A binder for this site on a fibronectin type-III domain-containing protein from an Actinomycetes bacterium had to satisfy a chemically mixed surface. Leucine, isoleucine and valine side chains on its strands lay among glutamates and arginines, so nonpolar surface had to be covered while charges of both signs were accommodated. All structures and binding effects described here were computational predictions, not measurements.

Target sequence: MATVLLVAGVHAQAAPALAHSAEAGSRPAPATDVRASRGELGEPRTVVVRWTAPVDADVVPVKEYEIRIKRVKDDRVTSSGLIRVGWRQDSVELLLRRGTKYAFVVVPRTADGYSRRSTLSNAVRSQ

Starting nanobody (VHH) sequence: EVQLVESGGGVVQPGGSLRLSCVASRIFGARSLMAWYRQTPGNQRDWLATIRGDGDADYADSVKGRFTVSRDNAKNTVYLQMNSLRPEDTALYYCRDKTENYWGQGTLVTVSS

Co-folded model of the target and the binder:
């Protein structure tokens, strides 16, 4: 039973202290709100993944997004590949195996290396 | 930015064949998606076929068995082989990069009876 103690955010002074704390100890911010849905009606096996760009993208520009594809079976999550898309994208459409359940992680890549990973999206069954 | 140029359209008799080409300025990775659509006067664009960079493909029921999508990644080119053409296949045919969401300008196919 872990007690989460947020120290830096509570004790932050002006914006410089928060910027200093984030810059000193953490990788660039993650993409957020990662979610998945079925693709266009009438197009089989398609899934659309959507995300929100990192909050610090105007300061630490994203060069590309890596979308990690996770297969979900019997509550187990295993890697099933990846795709990379350009920095302008906030979504991608994928062609996946029919009848298979998937979830996704989005990882921005910057000049400073990979950003922190997003949380796992909702699961969706490719039809 | 991706630029897409379709070619290969023309006039063909019913039962004939045409091969359309779509040259892209670049094609991304094995999971990139390219697709073909067509549009007839007075109607919305209809999806025909989708192909992934590794060759995995799907087709609309209306063209399954007659049309084949393929790609040559070394040439950044996607093809649509159209066989057993019918007058109702007359349309403006579009290539689309579904990964980056770019459209070509289209190439006209006329099947005259």
């Amino acid at each position: 039973m872990a007690t989460v103690l947020l120290v830096a955010g509570v004790h932050a002074q002006a914006a410089p202290a928060l910027a200093h704390s984030a810059e000193a100890g953490s990788r660039p911010a993650p993409a957020t709100d990662v979610r998945a849905s079925r693709g266009e009606l009438g197009e089989p096996r398609t899934v659309v993944v959507r995300w929100t760009a990192p909050v610090d993208a105007d300061v630490v520009p994203v060069k590309e997004y890596e979308i990690r594809i996770k297969r979900v079976k019997d509550d187990r999550v295993t890697s099933s590949g990846l795709i990379r898309v350009g920095w302008r994208q906030d979504s991608v459409e994928l062609l996946l195996r029919r009848g298979t359940k998937y979830a996704f992680v989005v990882v921005p890549r910057t000049a400073d290396g990979y950003s922190r990973r997003s949380t796992l999206s909702n699961a969706v069954r490719s039809q | 930015e991706v630029q897409l140029v379709e070619s290969g359209g023309g006039v063909v008799q019913p039962g004939g064949s045409l091969r359309l080409s779509c040259v892209a300025s670049r094609i991304f990775g094995a999971r990139s998606l390219m697709a073909w659509y067509r549009q007839t006067p007075g109607n919305q664009r209809d999806w025909l076929a989708t192909i992934r960079g590794d060759g995995d493909a799907d087709y609309a029921d209306s063209v399954k068995g007659r049309f084949t999508v393929s790609r040559d990644n070394a040439k950044n080119t996607v093809y649509l082989q159209m066989n057993s053409l019918r007058p109702e296949d007359t349309a403006l045919y579009y290539c689309r990069d579904k990964t980056e969401n770019y459209w070509g300008q289209g190439t006209l196919v006329t099947v005259s009876s």

Residues were numbered sequentially along each chain, without an antibody numbering scheme. In the starting model, binder Arg31 and Leu33 of CDR1 lay against the target's strands, and Arg52 of CDR2 held target Leu95. Binder Asp56 and Asp58 paired with target Arg45, while Lys98 of CDR3 paired with target Glu43 and Glu93. Each mutant was built from and compared with the best design so far, called the reference.

Checked in silico, E100R looked like a large downgrade in binding. Binder Glu100, in CDR3, had only grazed target Val85, Gly86 and Gln89, yet the charge reversal left no reliable model of the complex. Those slight contacts did not explain the loss, and the starting design remained the reference.

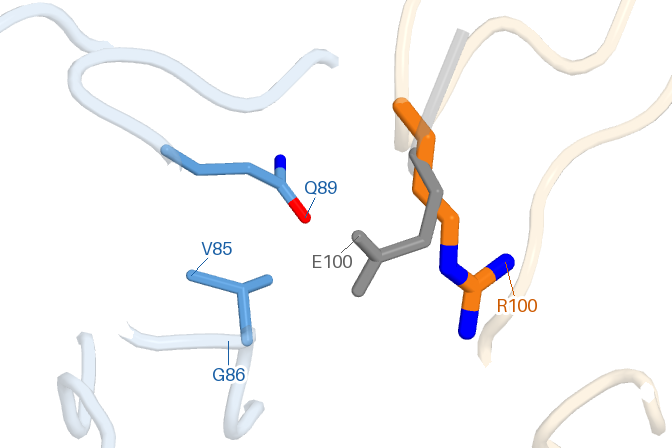
E100R beside target Val85, Gly86 and Gln89, with the old side chain gray, the new one orange and target residues blue. In every panel, a dashed line is a polar contact in that particular model; some don't hold up in repeat predictions, and the text doesn't count them.

For the S32T/R52N/K98R/E100R mutant, predicted affinity fell sharply relative to the reference, and the binder could not be placed with confidence. The mutations replaced Arg52, which hydrogen-bonded to the backbone of target Leu95, and Lys98, which bridged target Glu43 and Glu93. Either could have mattered, but E100R alone had already produced a similar loss.

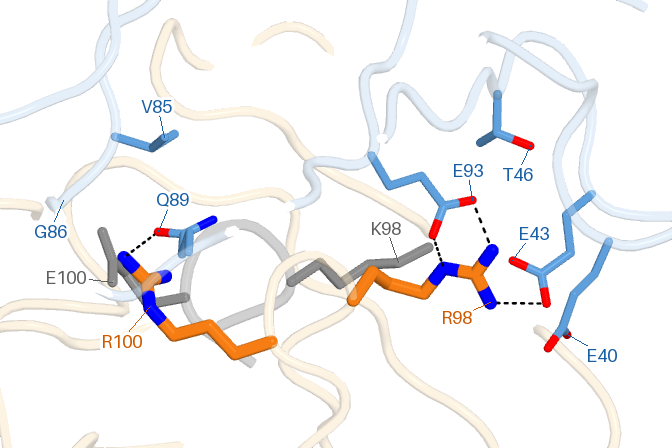
K98R and E100R with target residues including Glu43, Val85, Gln89 and Glu93.

With R31W/D56L/A57T/E100R, binding was predicted to be better, and this mutant became the reference. Binder Arg31 had packed against target Ile69 and hydrogen-bonded to the Ser80 backbone. Tryptophan kept both interactions and also reached target Ile83, Leu96 and Tyr102, a largely nonpolar group suited to an indole ring. In CDR2, Leu56 gave up the aspartate's salt bridge to target Arg45 and lay against target Leu95 and Arg97, while Thr57 made a backbone hydrogen bond with Arg45, which alanine had only brushed.

Binder Arg100 now hydrogen-bonded to the backbone of target Arg84, and Thr99 gained contact with target Ile83. Binder Asp58 shifted its packing from target Pro44 to Arg45, and Arg52 came near the like charge of target Arg97. No single mutation could be credited, although the effect of E100R evidently depended on the accompanying changes.

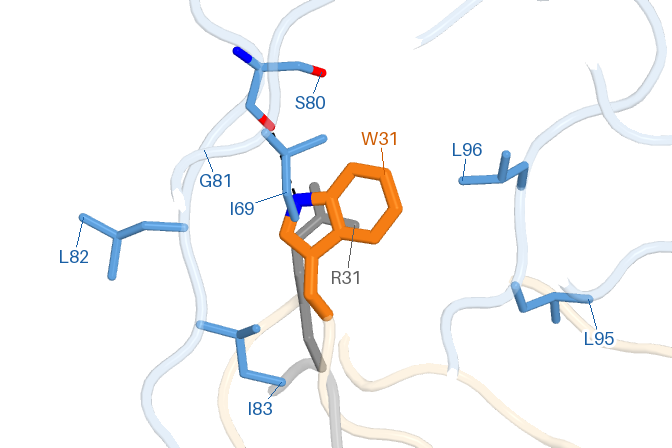
R31W with target residues including Ile69, Ser80, Ile83 and Leu96.

L56M, evaluated computationally, appeared to weaken binding. Methionine lay against target Leu95 and Arg97 as leucine had. Binder Trp31 gained packing on target Ser80, while Asp58 lost its packing on target Arg45. The more flexible, unbranched side chain may have fitted less snugly, but the contacts offered little explanation.

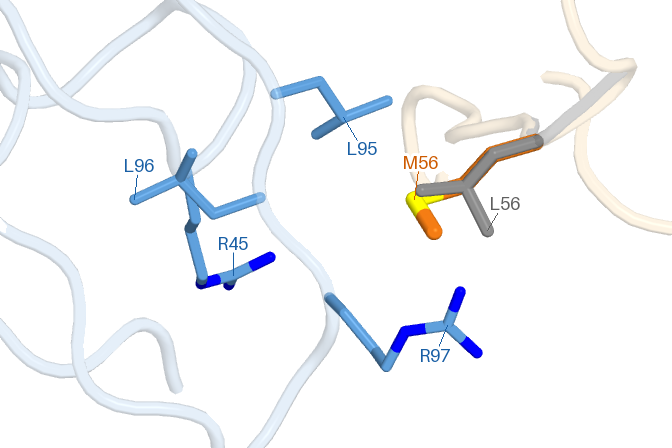
L56M beside target Arg45, Leu95, Leu96 and Arg97.

Predicted affinity dropped steeply for the L56R mutant, which had no dependable binding pose. The mutation put a positive charge where leucine had touched target Leu95 and Arg97, with target Arg45 also nearby. Repulsion from these arginines was a plausible cause.

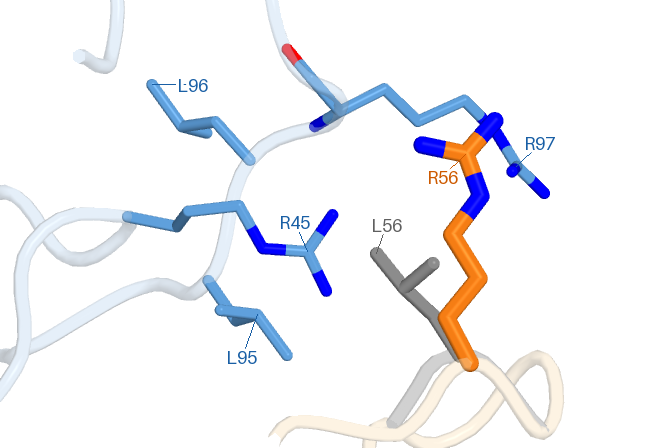
L56R laid onto the reference pose, with target Arg45, Leu95, Leu96 and Arg97.

R52D/T57I/K98G/R100Q was expected to bind far more poorly, and its placement was uncertain. Binder Asp52 might have complemented target Arg97, but it displaced the arginine that held the backbone of target Leu95. The mutant also lacked the Lys98 salt bridges and the arginine that reached target Arg84, and it altered position 57 beside target Arg45. These effects could not be separated.

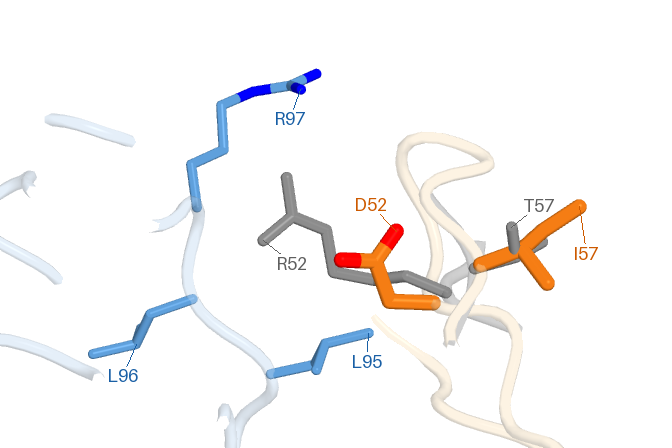
R52D and T57I laid onto the reference pose, with target Leu95, Leu96 and Arg97.

In silico, L56S looked like a major setback for binding and yielded no trustworthy complex. Serine was probably too small and polar to replace the leucine's packing against target Leu95 and Arg97. The aspartate originally at this binder position was also polar, but it had offered a salt bridge that serine could not.

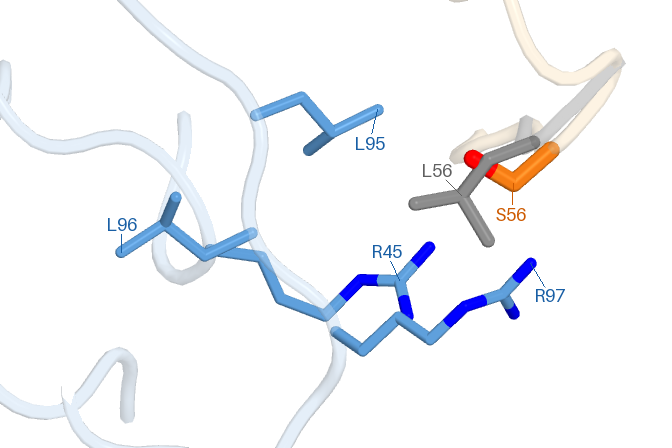
L56S laid onto the reference pose, with target Arg45, Leu95, Leu96 and Arg97.

For S32R/L33F/T99S/R100L, computed affinity fell far below that of the reference, and the binder shifted on the target. Binder Phe33 added target Thr46 and Glu93 to the leucine's contacts with Leu94 and Leu95, while Arg32, like serine, merely grazed target Ile83. Binder Ser99 exchanged the threonine's contacts with target Ile83 and Gln89 for hydrogen bonds to the Glu93 backbone. Binder Leu100 lay against target Val85 and Gln89 instead of bonding to Arg84.

Meanwhile, binder Trp31 lost target Ile83 and Tyr102, and Leu56 lost target Arg97. The new contacts apparently did not compensate for the displaced ones.

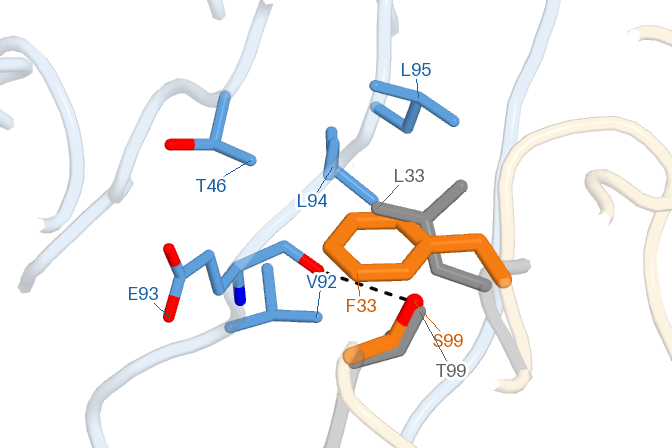
L33F and T99S with target Thr46 and Val92 to Leu95, the reference binder laid onto the new pose.

With S32T alone, binding was likely to be poorer. Both serine and threonine made only marginal contact with target Ile83, but the neighboring binder Trp31 lost its hydrogen bond to target Ser80 and its packing on Tyr102. The added methyl group may have acted indirectly, by disturbing how CDR1 presented the tryptophan.

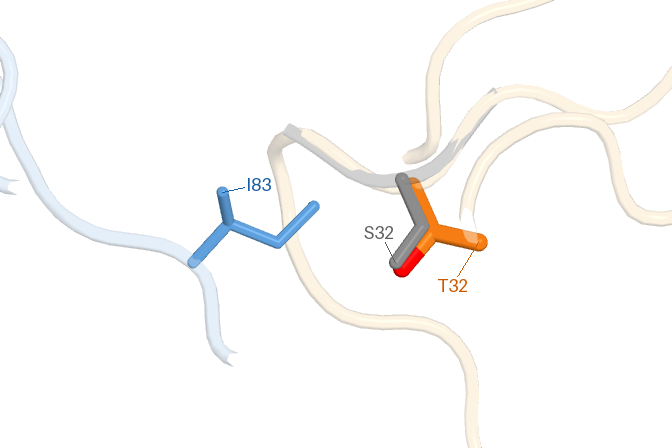
S32T beside target Ile83.

Modelling of W31T indicated a severe downgrade in binding, with no credible pose. Threonine was presumably too short to span target Ile69, Ile83, Leu96 and Tyr102 as the indole had. This single mutation suggested that the reference relied heavily on binder Trp31.

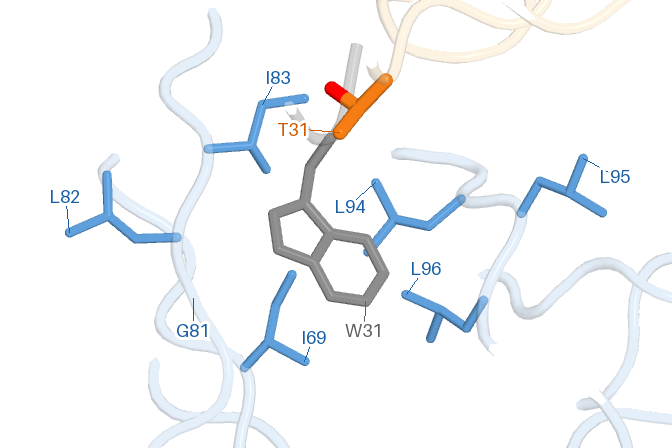
W31T with target residues including Ile69, Ile83, Leu94 and Leu96.

The predicted affinity of S32N/L33F/R52D/L56F was much lower, and no orientation was well supported. Besides changing binder position 32, the mutant replaced Leu33, Arg52 and Leu56, all of which touched target Leu95. Crowding by the phenylalanine rings and loss of the arginine's backbone hydrogen bond were possible causes, though neither was isolated.

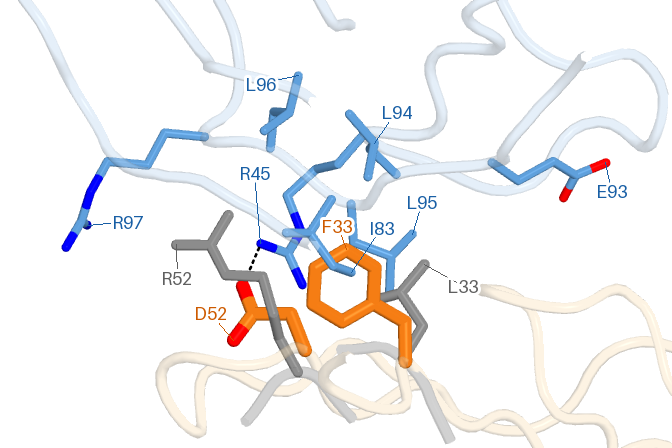
L33F and R52D with target residues including Glu93, Leu94, Leu95 and Arg97.

L56I was expected to make binding much poorer and left the complex poorly defined. Isoleucine matched leucine in size and nonpolar character but branched closer to the backbone. Together with the methionine result, this suggested that packing against target Leu95 and Arg97 depended on shape as well as hydrophobicity.

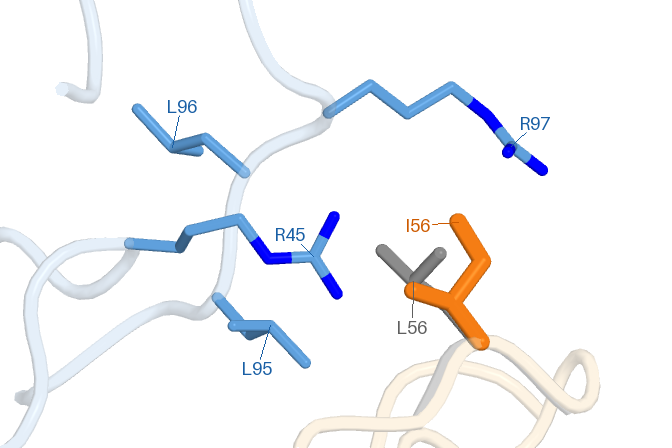
L56I laid onto the reference pose, with target Arg45, Leu95, Leu96 and Arg97.

Assessed in silico, D54N/D58S/K98L/R100Y looked considerably weaker as a binder and gave no reliable pose. Binder Asp54 had only skimmed target Arg97, but Asp58 had paired with target Arg45, Lys98 with Glu43 and Glu93, and Arg100 with the Arg84 backbone. Neutral replacements could not keep the salt bridges, which probably contributed, although individual effects remained unresolved.

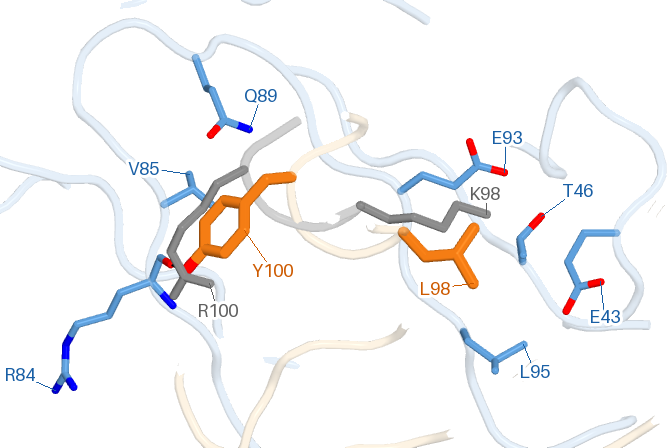
R100Y and K98L with target residues including Glu43, Arg84, Gln89 and Glu93.

For the S32D mutant, predicted affinity rose, and it became the new reference. Aspartate touched target Ile83 as lightly as serine had, so its own contacts did not explain the gain. Elsewhere, binder Trp31 reached target Leu94 and Asp58 reached target Leu95, while Thr99 lost target Ile83. As with threonine at this position, the effect seemed indirect, perhaps through the seating of CDR1.

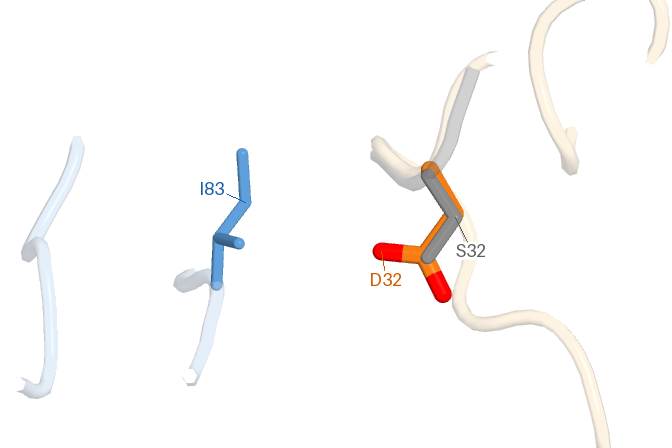
S32D beside target Ile83.

With T99L, binding was predicted to be poorer. In CDR3, leucine kept the threonine's backbone hydrogen bond to target Gln89 and added packing against target Ile83 and Val92, while binder Lys98 gained packing on target Glu93. However, binder Trp31 lost target Leu94 and Asp58 lost target Leu95. A chemically reasonable local fit may have come at the expense of the wider interface.

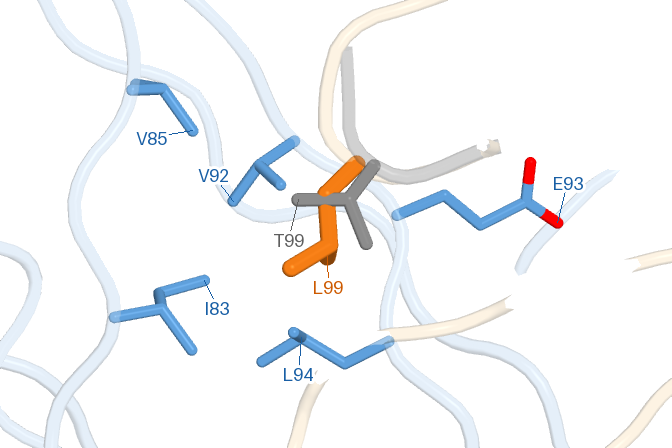
T99L with target Ile83, Val85, Val92, Glu93 and Leu94.

Checked computationally, K98G looked like a downgrade in binding. Glycine removed the lysine's salt bridges to target Glu43 and Glu93 and scarcely touched the latter. Binder Arg96 paired with target Glu93 instead, which may have limited the loss. Binder Thr99 regained target Ile83, and Trp31 lost target Leu94.

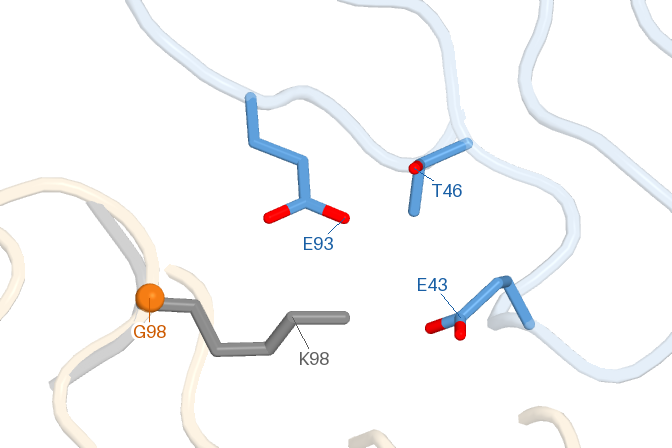
K98G beside target Glu43, Thr46 and Glu93.

Computed affinity fell steeply for L33A/R52I/D58Q/R96K, which could not be confidently positioned. Alanine shortened the binder side chain covering target Leu94 and Leu95, isoleucine could not donate the arginine's hydrogen bond to the Leu95 backbone, and glutamine lacked the charge that paired with target Arg45. Binder Arg96 had made no persistent contact in the reference. The loss could not be assigned to any one mutation.

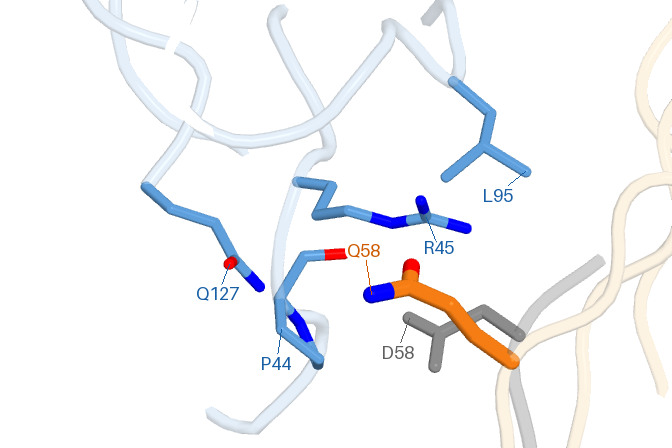
D58Q with target residues including Pro44, Arg45 and Leu95.

With the reversion W31R, binding was likely to be far poorer. Arginine kept the hydrogen bond to target Ser80 and packed against Ile69 and Ile83, but missed Leu94, Leu96 and Tyr102. In CDR2, binder Leu56 lost target Arg97, Asp58 lost target Leu95, and Arg52 was no longer close to Arg97. Along with W31T, this pointed to broad nonpolar coverage as the tryptophan's main contribution.

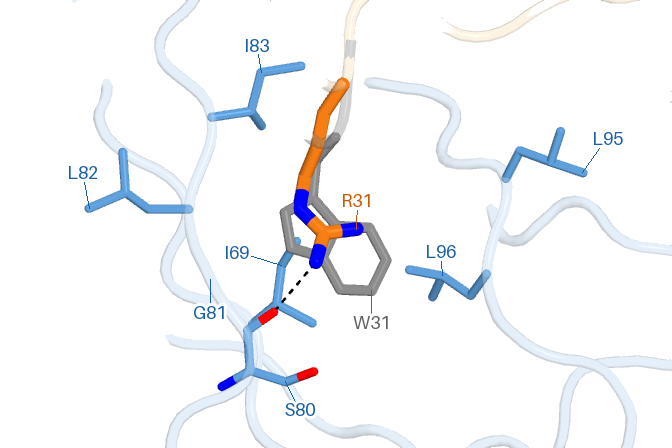
W31R with target residues including Ile69, Ser80, Ile83 and Leu96.

In silico, R100T appeared to weaken binding greatly. Threonine lost the hydrogen bond to the backbone of target Arg84 and only brushed Gln89. Binder Trp31 exchanged target Leu94 for Gly81 and Leu56 lost target Arg97, although Lys98 gained packing on target Glu93. The arginine's reach probably helped seat this binder, even though introducing it alone into the starting design had been unfavorable.

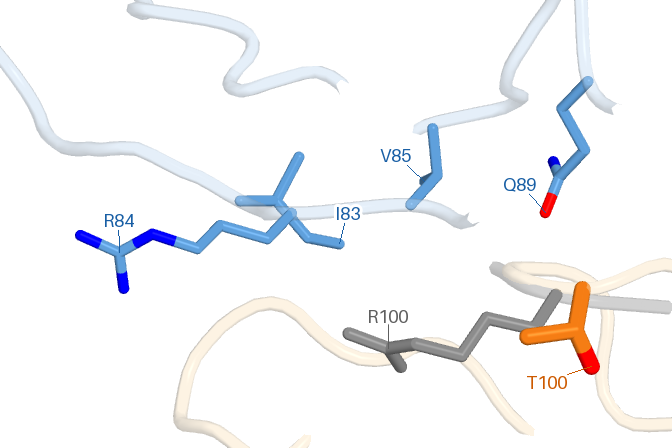
R100T beside target Ile83, Arg84, Val85 and Gln89.

The best design overall was R31W/S32D/D56L/A57T/E100R. It was predicted to bind far better than the starting nanobody, and its interface was modelled with confidence.

Final sequence: EVQLVESGGGVVQPGGSLRLSCVASRIFGAWDLMAWYRQTPGNQRDWLATIRGDGLTDYADSVKGRFTVSRDNAKNTVYLQMNSLRPEDTALYYCRDKTRNYWGQGTLVTVSS

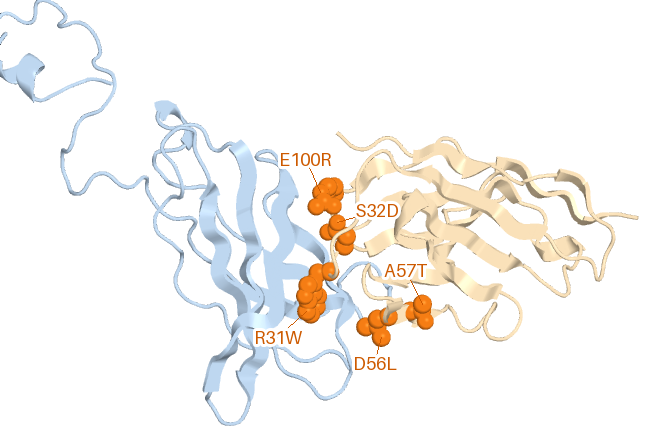
The final complex, with the target pale blue, the binder pale orange and side chains that differ from the start as orange spheres.

The predictions favored a broad aromatic side chain at binder position 31, where tryptophan covered target Ile69, Ile83, Leu94, Leu96 and Tyr102 and bonded to the Ser80 backbone. At binder position 56, against target Leu95 and Arg97, they favored leucine over methionine and strongly over isoleucine, serine or arginine. Aspartate was preferred at binder position 32, apparently indirectly. In CDR3, the preferred residues were Lys98 opposite target Glu43 and Glu93, the compact Thr99 at target Gln89 and, alongside the other retained mutations, Arg100 at the backbone of target Arg84.

Binder Leu33 on target Leu94 and Leu95, Arg52 at the Leu95 backbone, Asp58 opposite target Arg45 and Thr57 were also retained, but were never varied alone. Framework Tyr37 and Trp47, which met target Glu43, were not varied at all. The predictions argued against shortening binder position 31 or 100, restoring arginine at 31, placing a positive charge at 56, removing the lysine at 98, or adding local packing that cost established contacts elsewhere.